The target is an MmcB family DNA repair protein from Alphaproteobacteria.

Target sequence: MALDLSRNLRPEEVAEGLARGVCRLLDAMGYTPLCEAPLGTGRRADVLALRANGRFAIVEIKSGLADFRADQKWPDYLAHCDRFYFAVASSFPLEVLPAETGLIIADRFGADLLREAPLAPMSAGLRRRQAVRFGRIAANRLRFLYGELA

Starting minibinder: MELEPGAIYRLVAKDPARNTARIFYILPREDGGVAARDSDGELAPVDDELLALLERARAGEPDQVLRRIA

In silico complex, binder last:
């Protein structure tokens, strides 16, 4: 099925498309993504993604300038992943974003990596805990899904 | 990079003049020209600016992405 660029989407569908596009990009980069992942710190990552080698990426999706400026605590994510990215839409003012993060450009049809994130390895202890957390969240969501269908 | 008629390409281009990234969907035609749509799915003018962005991406310049998506 060819992509239908002429289709108008509802706002909820656009927001879901942004996250799906980011996750599809992460999958193509070799990550298994998990959306809306609690980090155990009281914060929730928009996407937490795991590669086979045990490395994690976090992607934070910023809907606009006000959303970005309101989040003074985004550096807290850096300890919880090996690579950190902001994902923003077309026409987002790029100059306000920190230069030391990765950059993903997304819209309702997809996402692309414009700037690779530097590698900042997690501590071994936090890596172990994050892997357990990732697995438990994923398994519980799968269990819930099948329970709802049953 | 050669653009195949009938395919759809995503162009992501950093625009220093606007200090933003712009997204276009490029639809090459049989006659060698292109049609374009923006990130809202609306027709985008194929003006000299768009063509310049497209040519930089085809040449492999940094801060550009051009890839087939369909």
């Amino acid at each position: 099925m060819a992509l239908d660029l002429s289709r108008n989407l509802r706002p909820e569908e656009v927001a879901e498309g942004l996250a799906r596009g980011v996750c599809r990009l992460l999958d193509a980069m070799g990550y298994t993504p998990l959306c809306e992942a609690p980090l155990g710190t009281g914060r929730r990552a928009d996407v937490l993604a795991l590669r086979a080698n045990g490395r994690f990426a976090i992607v934070e999706i910023k809907s606009g300038l006000a959303d970005f400026r309101a989040d003074q605590k985004w550096p807290d994510y850096l300890a919880h992943c090996d690579r950190f990215y902001f994902a923003v839409a077309s026409s987002f003012p790029l100059e306000v974003l920190p230069a030391e993060t990765g950059l993903i450009i997304a819209d309702r049809f997809g996402a692309d990596l414009l700037r690779e994130a530097p590698l900042a390895p997690m501590s071994a202890g936090l890596r172990r805990r994050q892997a357990v957390r990732f697995g438990r969240i994923a398994a519980n969501r799968l269990r819930f899904l099948y329970g709802e269908l049953a | 990079m050669e653009l195949e008629p009938g395919a759809i390409y995503r162009l992501v281009a950093k625009d220093p003049a606007r200090n933003t990234a712009r997204i276009f969907y490029i639809l090459p035609r049989e006659d060698g020209g292109v049609a374009a749509r923006d990130s809202d799915g609306e027709l985008a003018p194929v003006d000299d600016e768009l063509l310049a962005l497209l040519e930089r991406a085809r040449a492999g310049e940094p801060d550009q992405v051009l890839r087939r998506i369909a």

Every structure and outcome here is a computed prediction, and no binding has been measured.

## Round 1: T20S/Q64Y

What does T20S/Q64Y do to the starting design, our first baseline? Both binder positions lie in loops, with T20 resting against the target's S91 and Q64 grazing its L114.

The predicted effect is negative. S20 only brushes the target's S90, F92 and L94, and Y64 finds no lasting partner. Looser loop packing may be responsible, but neither mutation can be blamed individually.

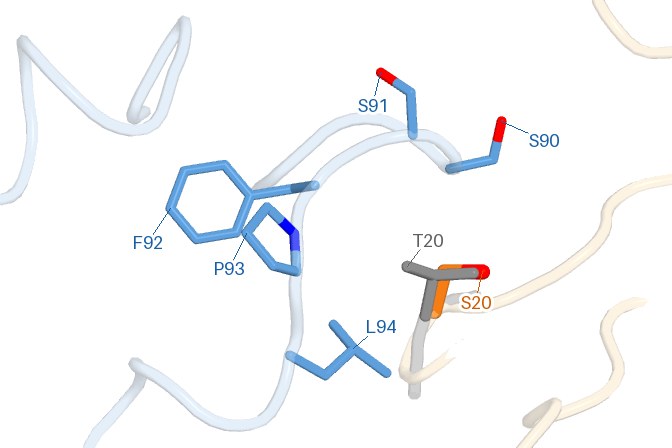
T20S near target S90 to L94, with the old side chain gray, the new one orange and target residues blue. Each close-up shows one of several predicted models, with close polar atoms joined by dashes; a bond that most other predictions lack is treated as absent in the text.

## Round 2: L27M/S39K

How does L27M/S39K fare? L27, on the binder's second strand, skims target L5, while loop residue S39 sits against target D107.

Predicted affinity falls. M27 makes no stable contact, and K39 merely grazes target S90 instead of pairing with D107. Binder A21 gains a backbone hydrogen bond to S90, but binder I8 and Y25 lose packing on the target. The long lysine may fit poorly where serine sat.

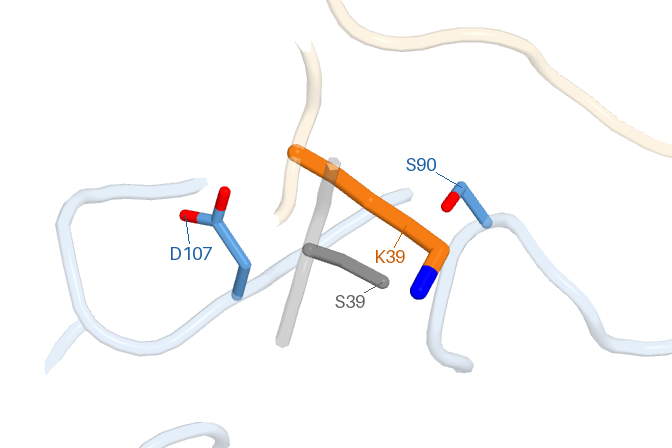
S39K with target S90 and D107.

## Round 3: R10E/A21D/D40A

What follows from R10E/A21D/D40A? R10, on the first strand, forms salt bridges with target D107 and D112 and hydrogen-bonds to the G110 backbone. A21, on the second, pairs its backbone with target S91 and touches I105. The loop backbone at D40 bonds to target R108.

Predicted affinity is far lower, and the binder has no reliable placement. Plausibly, E10 repels the target's aspartates while D21 puts a charge against a hydrophobic surface.

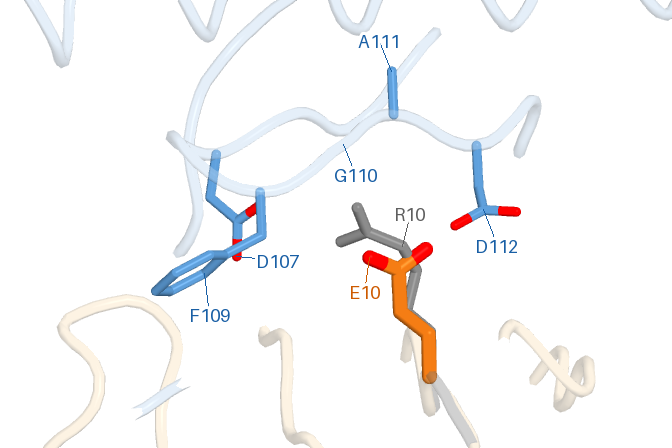
R10E overlaid on the baseline pose, with target D107, G110 and D112.

## Round 4: K14P/I23V/V65I

What about three strand mutations, K14P/I23V/V65I? Binder K14 leans on target L94, I23 on target S90, I105 and D107, and V65 on target D112.

The combination is predicted to be neutral, so the baseline stays. P14 shifts to target L114, V23 keeps only S90, and I65 remains on D112. Binder A21 gains a backbone bond to target S90, so gains and losses may cancel.

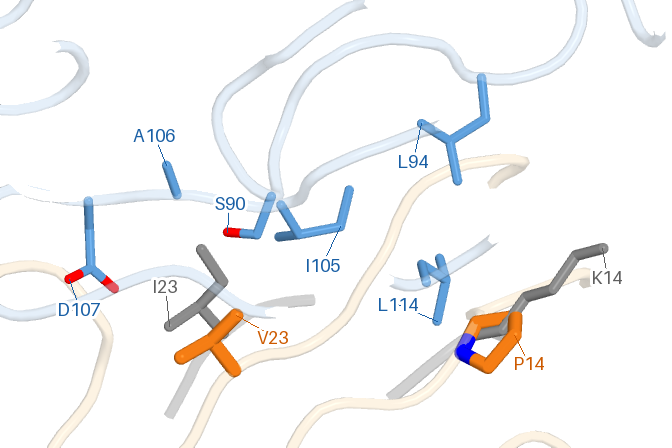
I23V and K14P with target S90, L94, I105 and L114.

## Round 5: R10P/R37Y/D63Y

Where does R10P/R37Y/D63Y lead? R10 bridges the target's D107 and D112, R37 on the third strand touches target L5, and loop residue D63 brushes target L114.

These mutations are predicted to be deleterious. P10 hardly reaches D112, neither tyrosine settles on the target, and packing against target L5, L94 and I105 thins elsewhere. Proline cannot form salt bridges and suits strands poorly, making it a likely contributor.

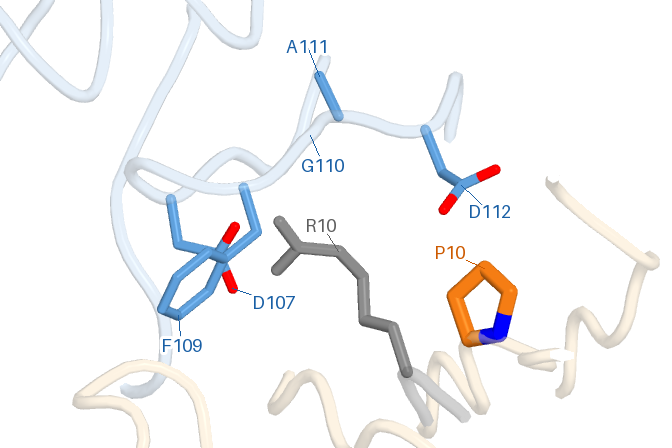
R10P with target D107, G110 and D112.

## Round 6: R10N/V12M/S39D

How does the interface respond to R10N/V12M/S39D? Near R10 and its salt bridges, V12 packs against target I105 and D112, and S39 lies against target D107.

Predicted affinity falls sharply, with no dependable model of the complex. Removing a positive charge and adding a negative one probably both conflict with this acidic patch. The methionine's role is unclear.

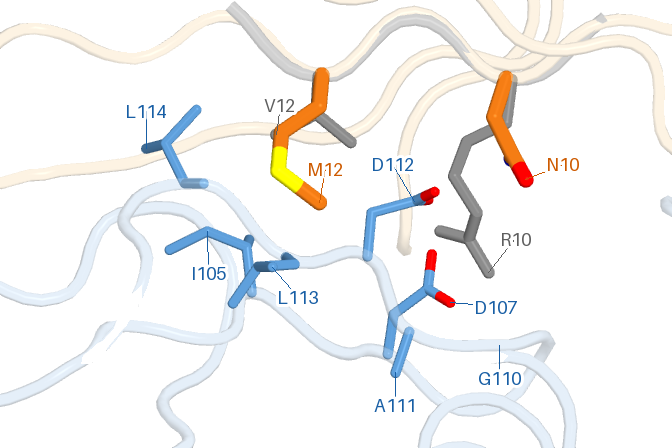
R10N and V12M overlaid on the baseline pose, with target I105, D107 and D112.

## Round 7: R10K/N19F/Y25Q

What is the effect of R10K/N19F/Y25Q? R10 pairs with the target's aspartates. Loop residue N19 bonds backbone to backbone with target L94 and hydrogen-bonds to E95. Y25, on the second strand, hydrogen-bonds to target D107 and covers L5 and F109.

The predicted effect is strongly negative, and the binder's position becomes uncertain. Lysine keeps the charge but lacks arginine's broad array of hydrogen-bond donors. Losing the polar N19 or the Y25 ring could matter just as much.

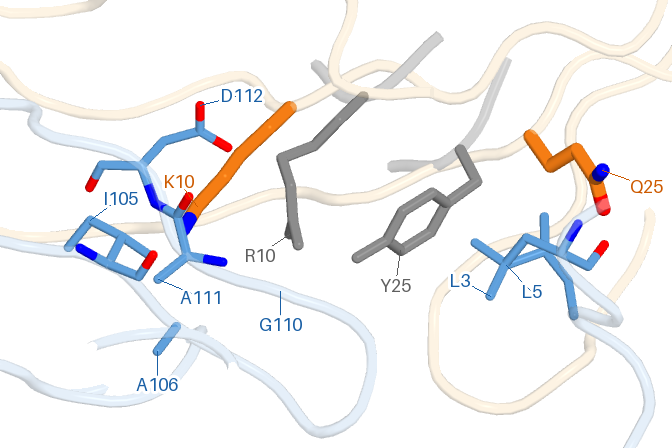
R10K and Y25Q overlaid on the baseline pose, with target L5, G110 and D112.

## Round 8: A21T/A70L

What comes of A21T/A70L? A21 contacts the target's S91 backbone and I105, and the binder's last residue, A70, grazes target L3.

Predicted affinity is lower. T21 keeps alanine's contacts and L70 reaches target M1. However, binder V12 loses target I105, while binder K14 and N19 lose contacts with target L94. The branched threonine may nudge its neighbours away without adding useful packing.

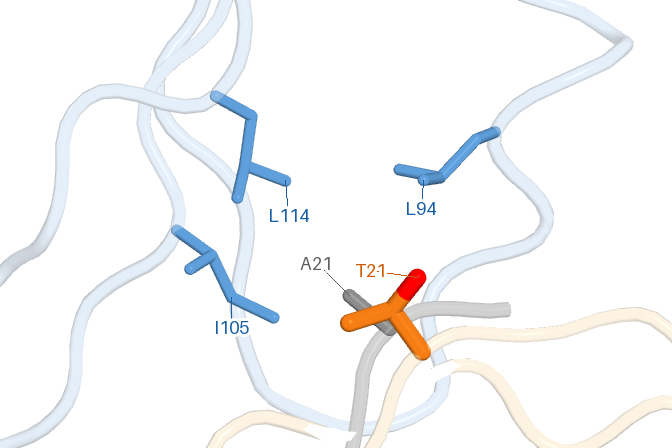
A21T with target L94, I105 and L114.

## Round 9: R10L/V12Q/R67V

What happens with R10L/V12Q/R67V? R10 and the fourth strand's R67 both form salt bridges with target D112, and R67 also bonds to the target's A111 backbone. V12 rests on target I105.

Predicted affinity drops steeply, leaving no trustworthy binding pose. D112 probably suffers from losing its arginine partners, and polar Q12 may suit I105 poorly.

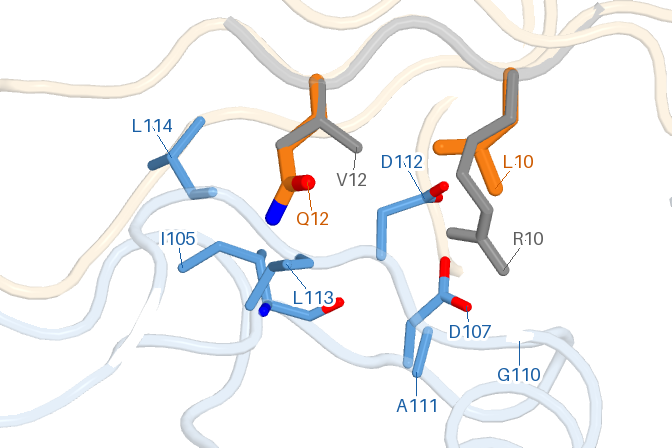
R10L and V12Q overlaid on the baseline pose, with target I105, D107 and D112.

## Round 10: T20S/A21F

What does T20S/A21F bring? T20 sits against target S91, while A21 pairs with that residue's backbone and touches target I105.

Predicted affinity rises, and this design becomes the baseline. S20 stays on S91. F21 retains the backbone bond and reaches target L94 and L114, although some packing on target D112 and E95 is lost. The ring probably covers hydrophobic surface beyond alanine's reach, though it is not tested without S20.

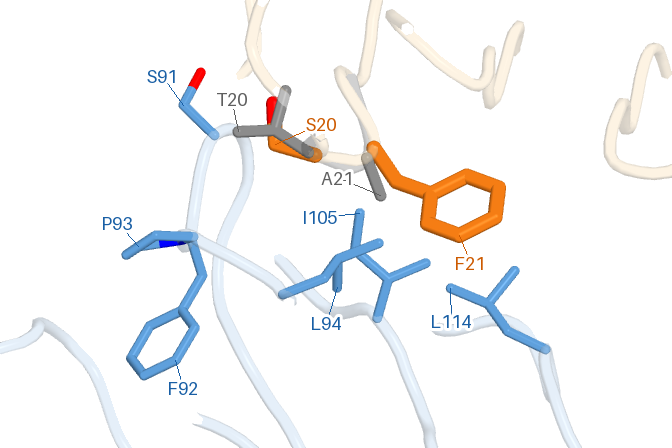
A21F and T20S with target S91, L94, I105 and L114.

## Round 11: K14E/S20F

How does K14E/S20F compare with the new baseline? K14 lies on target L94, and S20 on target S91.

The pair is predicted to be deleterious. F20 still touches only S91, E14 leaves the target, and binder N19 loses its hydrogen bond to target E95. Glutamate may be unwelcome near the acidic E95, while the extra ring finds no new partner.

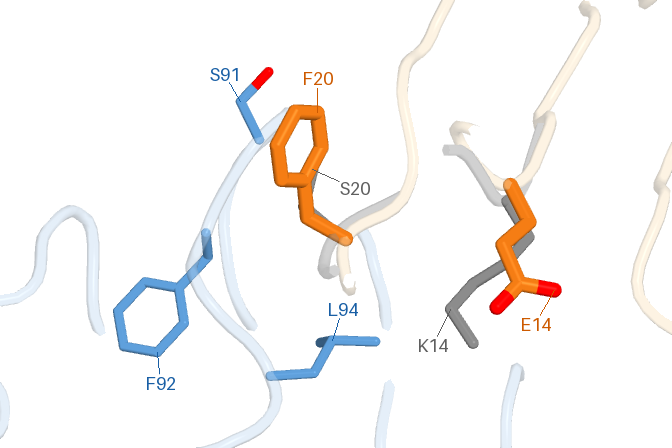
S20F and K14E with target S91, F92 and L94.

## Round 12: I8L/F21D/D40S

What results from I8L/F21D/D40S? I8, on the first strand, now grazes target L3. F21 covers target L94 and L114, and D40's backbone bonds to target R108.

Predicted affinity is much lower, and no convincing pose emerges. As in round 3, aspartate at position 21 is a likely culprit, since burying a charge among hydrophobic side chains is costly. Both rounds also alter D40, however.

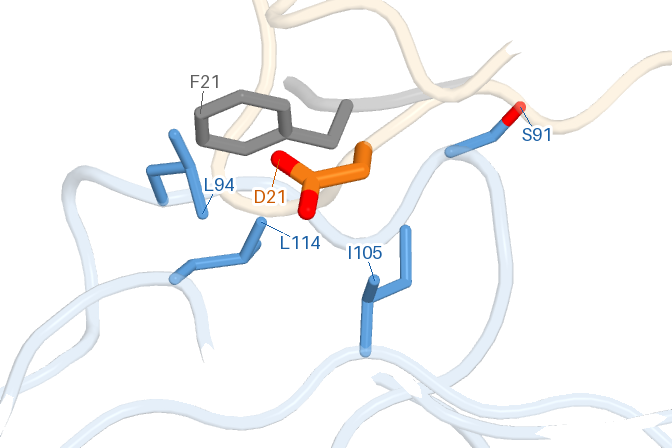
F21D overlaid on the baseline pose, with target L94, I105 and L114.

## Round 13: E42D/I69H

What do we get from E42D/I69H? Loop residue E42 has no regular target partner, and I69, on the fourth strand, touches target L3.

Predicted affinity is essentially unchanged, and the baseline holds. D42 skims target L5 and H69 moves to target F109. This edge of the interface seems tolerant of swapping one contact for another.

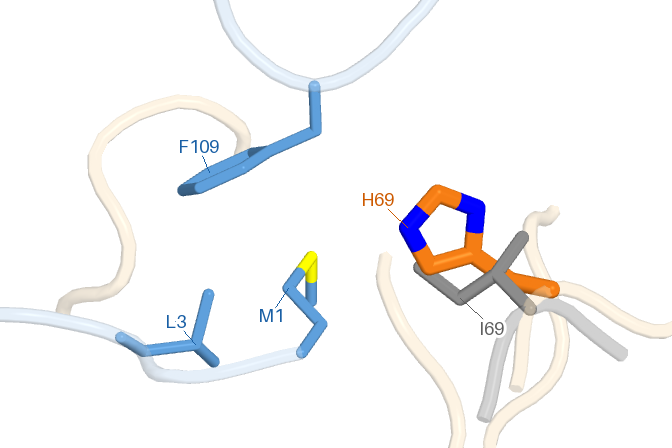
I69H with target M1, L3 and F109.

## Round 14: N19I/R67Q

How does N19I/R67Q play out? N19 hydrogen-bonds to the target's L94 backbone and E95, while R67 engages the target's A111 backbone and D112.

The predicted effect is severely negative, and the complex cannot be modelled with confidence. Isoleucine's side chain cannot hydrogen-bond and glutamine is uncharged, so separate polar anchors probably weaken together.

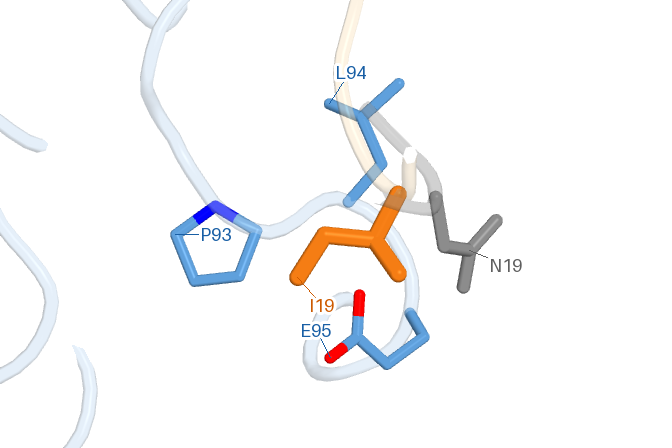
N19I with target P93, L94 and E95.

## Round 15: N19S/R67M

And what about N19S/R67M? The same binder residues change, N19 from its bonds with target L94 and E95, and R67 from those with target A111 and D112.

Predicted affinity falls, though less than in round 14. S19 preserves asparagine's hydrogen bonds, but M67 has no stable contact and binder K14 slips off L94. This suggests that a small polar residue serves at position 19 and that losing R67 is costly.

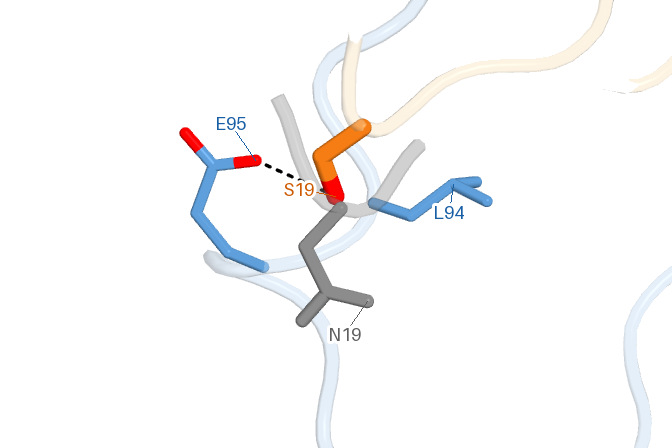
N19S with target L94 and E95.

## Round 16: S20T/I23V

What does S20T/I23V change? S20 touches target S91. I23 makes a backbone hydrogen bond to target S90 and packs against it and target I105, A106 and D107.

The predicted effect is negligible, so neither mutation is kept. T20 stays on S91 and V23 touches only S90. Binder F21 loses its backbone bond, while binder R10, V12 and N19 gain contacts. Isoleucine's bulk again looks dispensable, and the apparent tolerance of T20 points to F21 as the source of round 10's gain.

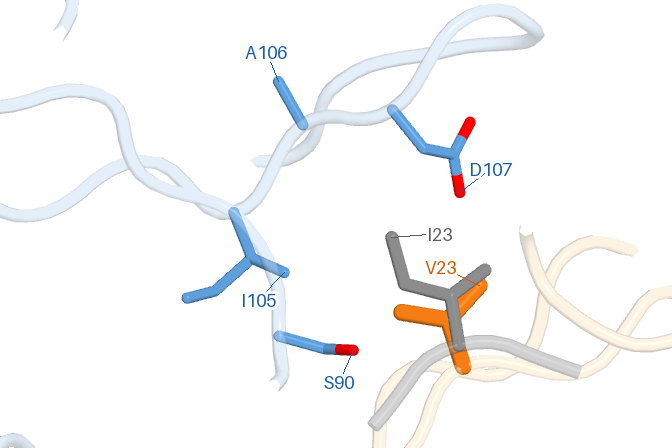
I23V with target S90, I105, A106 and D107.

## Round 17: I23T/D63N/I69V

What is the outcome of I23T/D63N/I69V? I23 lies between target S90 and the I105 to D107 stretch, D63 has no consistent target contact, and I69 touches target L3.

The set is predicted to be beneficial and becomes the baseline. T23 keeps the backbone bond to S90 and adds a side-chain hydrogen bond to it. N63 grazes target L114, and V69 leaves the target. Binder R10, V12 and N19 gain contacts with target I105, L114 and L94, respectively. Those gains also appear with the similarly sized V23, so threonine's hydroxyl may make the difference, though the accompanying mutations could contribute.

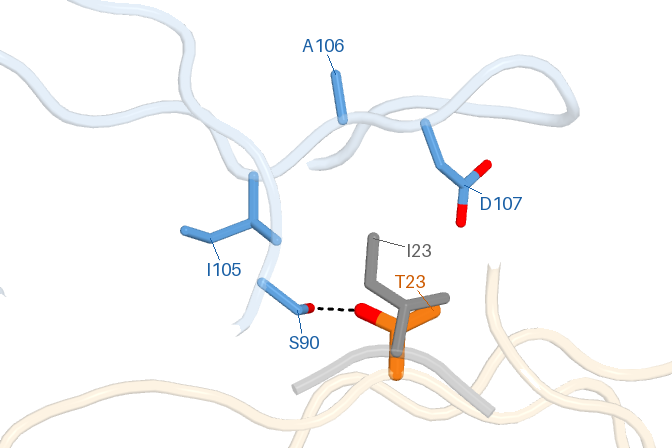
I23T with target S90, I105, A106 and D107.

## What this target wants

The best design carries T20S/A21F/I23T/D63N/I69V. Its predicted affinity is far higher than the starting design's, and its interface is modelled with confidence.

Final sequence: MELEPGAIYRLVAKDPARNSFRTFYILPREDGGVAARDSDGELAPVDDELLALLERARAGEPNQVLRRVA

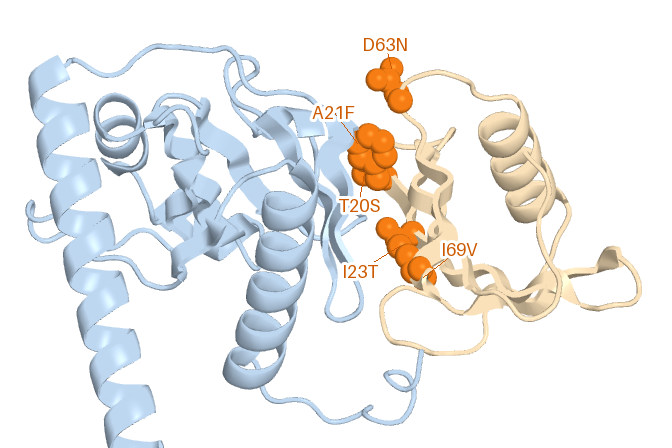
The final complex, with the target pale blue, the binder pale orange and side chains that differ from the start as orange spheres.

The predictions favor arginine at binder positions 10 and 67, facing the target's acidic D107 and D112 and the nearby backbone. Every variant replacing either has lower predicted affinity, although each carries other mutations too. Binder Y25 adds a hydrogen bond to D107 and packs on target F109.

Over the target's hydrophobic L94, I105 and L114, they favor phenylalanine at binder position 21, supported by V12. Beside that patch, small polar side chains suit the binder: asparagine or possibly serine at 19 for target E95, serine or threonine at 20 for target S91, and threonine at 23 for target S90. Binder positions 42 and 69 appear more permissive.

The predictions disfavor acidic residues at binder positions 10, 14, 21 and 39, and hydrophobic replacements for N19. Added bulk looks worthwhile only where the target offers a matching surface.